Redesigning a minibinder against ycf83

Our target is the uncharacterized protein ycf83 from Pyropia yezoensis.

Target sequence: MEGNMGFITITKPALKQIAILKNDHENDVHLRIGVRQGGCSGMSYSMNFEHVDKLKDTDERLRLDNFSVVCDPKSLLYLYGLSLDFSSELIGGGFQFSNPNASQTCGCGKSFSG

Starting binder sequence: SPSRLQRIFLMVVYRLIKRFANNPARLYEVLSELKEEFEEDIRRGIDVKNNLFFVAVLEEVLKPVLIEVKKQQ

Here is the predicted structure of the unmutated complex.
Amino acid sequence: MEGNMGFITITKPALKQIAILKNDHENDVHLRIGVRQGGCSGMSYSMNFEHVDKLKDTDERLRLDNFSVVCDPKSLLYLYGLSLDFSSELIGGGFQFSNPNASQTCGCGKSFSG
Amino acid sequence: SPSRLQRIFLMVVYRLIKRFANNPARLYEVLSELKEEFEEDIRRGIDVKNNLFFVAVLEEVLKPVLIEVKKQQ
Repeated sequence: MEGNMGFITITKPALKQIAILKNDHENDVHLRIGVRQGGCSGMSYSMNFEHVDKLKDTDERLRLDNFSVVCDPKSLLYLYGLSLDFSSELIGGGFQFSNPNASQTCGCGKSFSG
Repeated sequence: SPSRLQRIFLMVVYRLIKRFANNPARLYEVLSELKEEFEEDIRRGIDVKNNLFFVAVLEEVLKPVLIEVKKQQ
């Protein structure tokens, strides 16, 4: 077995959209994905660009070609194996979170901040 | 047999132990912080008692190790 497997799968459309959004930020940012209580299913996913200085020694990090994705250990319990996709559909479009370990997927509480 | 979610929990805890294996004081701090987060979740009605129990047991296992490390300093 070689190397670490990523804790999240990110589709090509999602990678492209993240790269577009990253261009609006400083060079020293990573993408933080997490879970917080709330939303229509009782849980909500969050994704934010944040400065790399906010990396904690407990974070899980997935290094990709153009950026890193980080997640705290508690959030990882809920989102391990998450698939992050992006859709340009007029209704229901945007970033799509699909987690095979959960019976519900909800876009409520998605946040994107710079 | 453990559920899928419990297997993910054990894997996450194992990764923390492996990462901090050479720094038991830091591992103790990390487990204590995680325990506090689960205690807060329980106060909010989230059922994580099994996760809290497991982390609390690991914390107690580490206490003798920390005492022995301090003696060698």

All the structures and binding effects here are computed, and it would take experiments to confirm them.

We begin with F9W+R19K, and this candidate's predicted affinity decreases. In the binder's first helix, Arg19 hydrogen-bonds to the backbone of the target's Asp57, Thr58 and Asp59 and forms a salt bridge with its Glu60. Lysine keeps the Asp59 bond and rests against Thr58, while binder Trp9 lies on target Leu77 as phenylalanine did. Losing arginine's broad, hydrogen-bonding tip may be the cost, though the changes are not separated. The starting design remains the current lead.

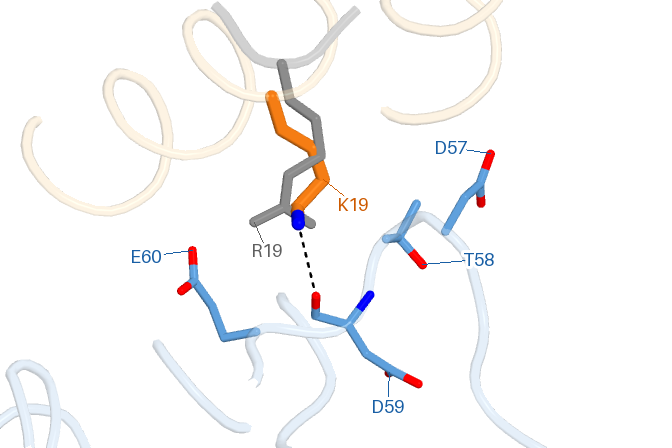
R19K beside target Asp57 to Glu60, with the old side chain gray, the new one orange and target residues blue. In every panel, a dashed line is a polar contact in that particular model; the text goes by what most predictions agree on, which may be fewer bonds.

Next is L5N+V30Q, which our model estimates does not change binding. Binder position 5 only grazes the target either way. In the second helix, Gln30 sits against target Thr58 as valine did, so this spot seems to accept a longer, polar side chain. We keep neither change.

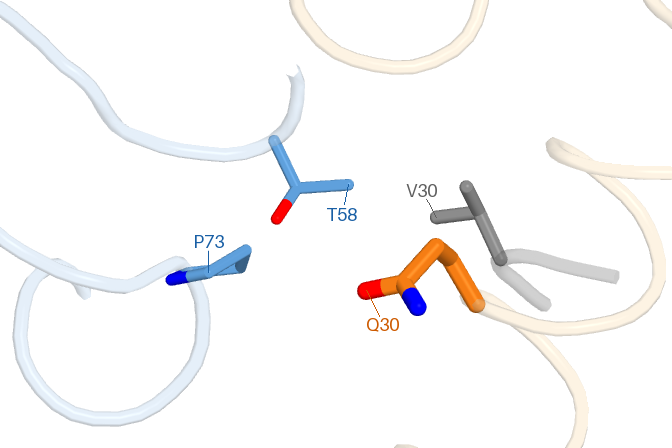
V30Q with target Thr58 and Pro73.

There is reason to expect that M11F+R19H makes binding weaker. Binder Phe11 preserves methionine's contact with target Tyr80. His19 bonds to the target's Asp57 backbone and touches its Met1, but gives up the other backbone bonds and the salt bridge. Histidine is shorter than arginine and mostly uncharged, which makes it the likelier cause.

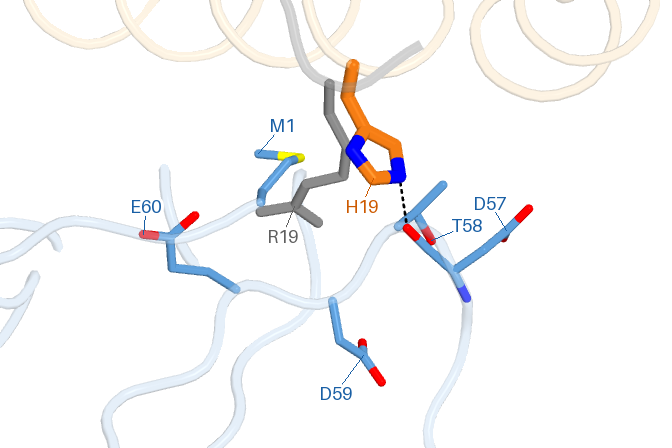
R19H with target Met1 and Asp57 to Glu60.

If we make L16W+R19Y, the binder is predicted to bind far worse. In the current lead, Leu16 rests on target Pro73, close to the loop that Arg19 holds. This candidate cannot be placed reliably, so we have no new contacts to interpret. Two bulky rings a helical turn apart may crowd that patch.

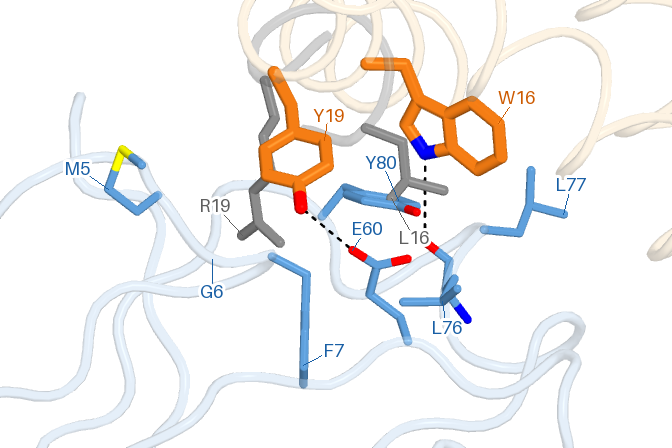
L16W+R19Y, with the old binder overlaid on the new pose, near target residues including Glu60, Leu76, Leu77 and Tyr80.

With V30S+L34T, the modelled interaction is severely undermined. The binder's Val30 and Leu34 lie against target Thr58 and Lys74, respectively, and again no trustworthy arrangement emerges after the changes. Smaller, more polar side chains plausibly leave the second helix too little surface for packing. We stay with the starting design.

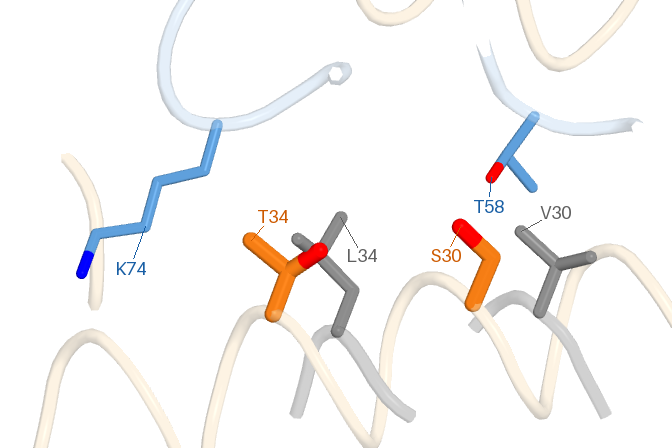
V30S+L34T with target Thr58 and Lys74.

Introduced into the binder, R26Y+N51L gives a predicted affinity that is conserved. Binder Arg26 forms a salt bridge with target Asp57, which tyrosine merely brushes, and position 51 in the third helix stays at the fringe of target Leu77. The bridge may be dispensable, or new packing along the first helix may compensate. The current lead stands.

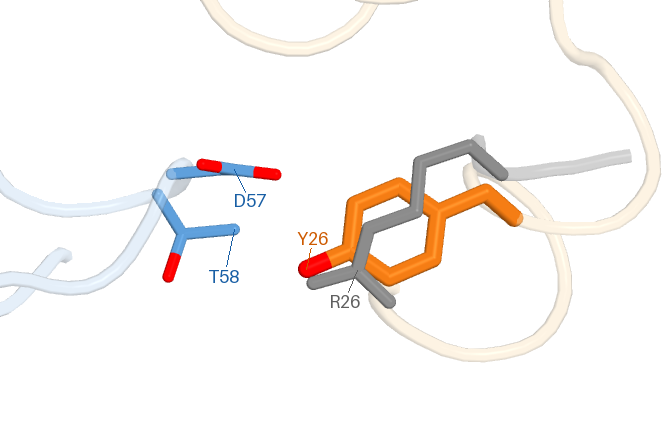
R26Y with target Asp57 and Thr58.

The V12I+R44K candidate's computed affinity increases. Binder Val12 sits on Leu76 and Leu77 of a target helix, and isoleucine, one carbon larger, also reaches that helix's Pro73. Binder Lys44 settles against target Gln37, which arginine hardly reached. Better filling of a hydrophobic patch is an appealing explanation, but either change could contribute. This becomes the current lead.

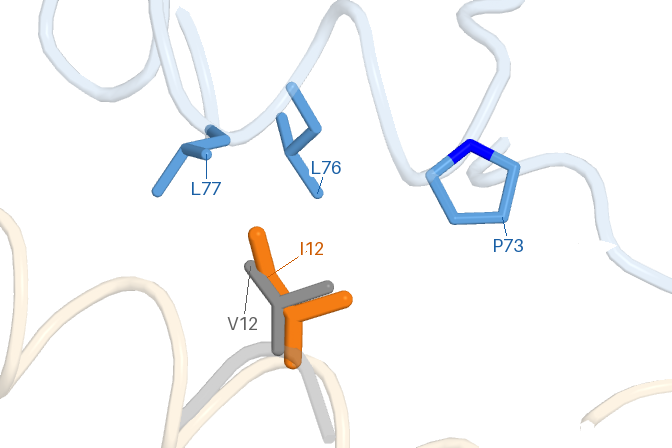
V12I with target Pro73, Leu76 and Leu77.

On that background we try L16F+V48L, and our model estimates that it boosts binding. Binder Phe16 meets target Thr58 and Pro73, as leucine does in the current lead. Binder Val48 skims target Tyr78, whereas Leu48 has no lasting contact. The gain may be indirect: the binder's Leu5 now packs against target Leu77 and Tyr78, and its Phe54 against Leu77, although its Ile12 loses Pro73. We carry both changes forward.

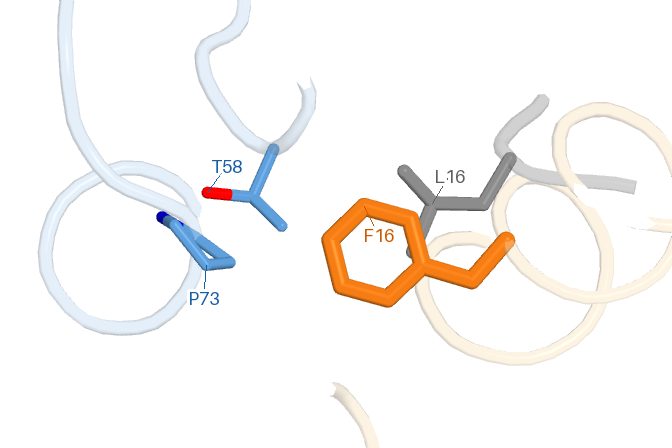
L16F with target Thr58 and Pro73.

We can expect R19K+D47N to make binding neither stronger nor weaker. Binder Lys19 retains the backbone bond to target Asp57 but loses the Asp59 bond and the Glu60 bridge. In a binder loop, position 47 shifts its faint contact from target Gln37 to Tyr78. New contacts with the target's amino terminus might offset the losses. We keep the current lead.

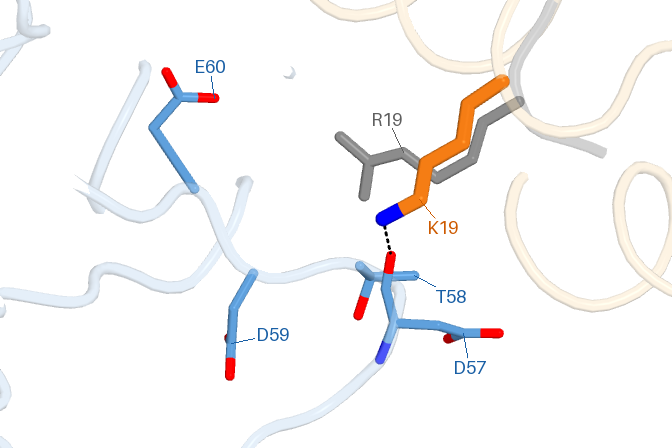
R19K with target Asp57 to Glu60.

If P2L+E36R is made, the binder is expected to bind equally well. Neither position, in the binder's opening loop and second helix, engages the target steadily before or after, which probably explains why even a charge reversal passes unnoticed. Neither change is kept.

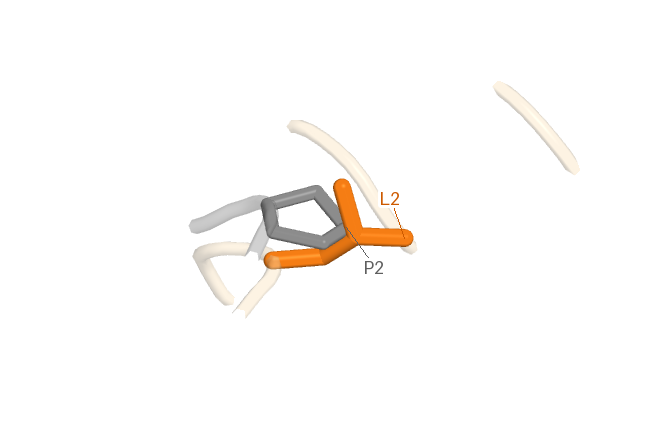
P2L, with no target residue near enough to draw.

Due to R4I+R19Q, the predicted interaction is slightly undermined. Binder Ile4 makes firmer contact with target Asn101 than arginine did. Gln19, however, holds only the target's Asp57 backbone, and a neutral amide cannot replace the salt bridge to Glu60. That loss may contribute, and we set this candidate aside.

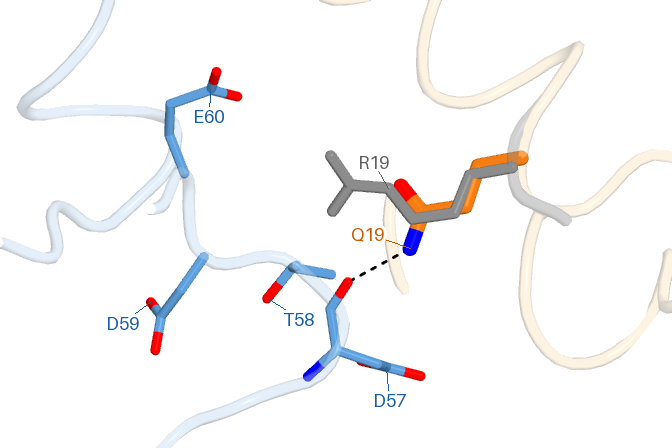
R19Q with target Asp57 to Glu60.

Introducing F9W+R19Q gives a computed affinity that is conserved. Binder Gln19 again holds only target Asp57, but Trp9 now leans on target Leu77, which Phe9 scarcely reaches in the current lead. Extra packing here and elsewhere may balance the missing polar bonds, so the cost of replacing Arg19 seems to depend on context. The current lead stays.

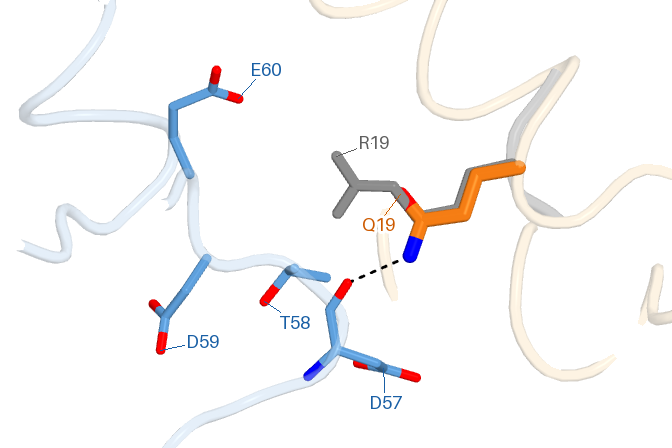
R19Q beside target Asp57, Thr58, Asp59 and Glu60.

The F16L+K18E candidate's predicted affinity increases slightly. Back to leucine, binder position 16 keeps target Pro73 and releases Thr58, while binder Arg19 regains its bond to the Thr58 backbone. Position 18 of the first helix has no stable contact with either charge. The restored bond may help, but both swaps between leucine and phenylalanine come with a second change, so we cannot rank those two residues. This is now the current lead.

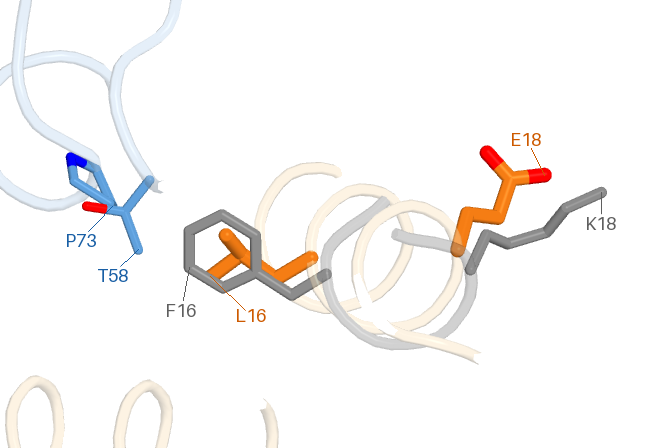
F16L+K18E with target Thr58 and Pro73.

We return to R19K+D47N on this background, and our model estimates that it does not change binding. Binder Lys19 again keeps only the bond to target Asp57. Binder Asn47 preserves aspartate's hydrogen bond to target Gln37 and adds bonds to the backbone of target Phe112 and Ser113, possibly making up the difference. We do not adopt it.

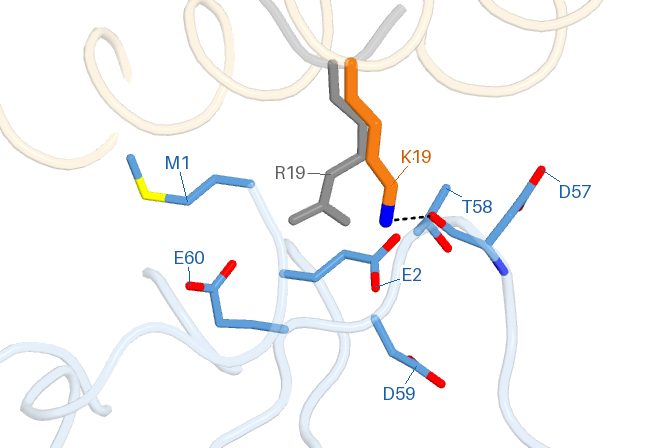
R19K with target Met1, Glu2 and Asp57 to Glu60.

The best design overall therefore carries V12I+K18E+R44K+V48L, and it is predicted to bind far better than the start, with a confidently modelled interface.

Final binder sequence: SPSRLQRIFLMIVYRLIERFANNPARLYEVLSELKEEFEEDIRKGIDLKNNLFFVAVLEEVLKPVLIEVKKQQ

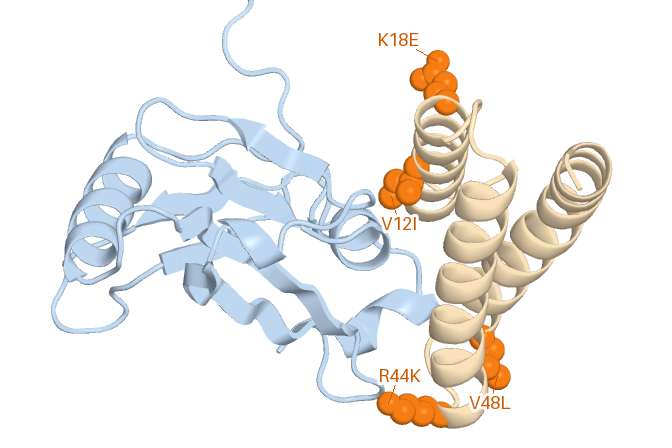
The final complex, with the target pale blue, the binder pale orange and side chains that differ from the start as orange spheres.

So what does this target want? The predictions favor hydrophobic cover for its Pro73, Leu76, Leu77, Tyr78 and Tyr80, supplied by the binder's Leu5, Ile8, Phe9, Met11, Ile12, Phe38 and Phe54, with leucine or phenylalanine at 16. Around that patch, the best model pairs opposite charges: binder Arg15 and Arg19 with target Glu60, binder Asp41 with target Lys74, and the apparently replaceable binder Arg26 with target Asp57.

At binder position 19, the predictions favor arginine, which also holds the target's loop backbone. Lysine and glutamine are tolerated in some combinations, but no candidate that replaces it improves predicted binding. They also favor keeping enough bulk at binder positions 30 and 34 to meet target Thr58 and Lys74. Above all, they argue against making those two small and polar together, and against putting large aromatic rings at both 16 and 19.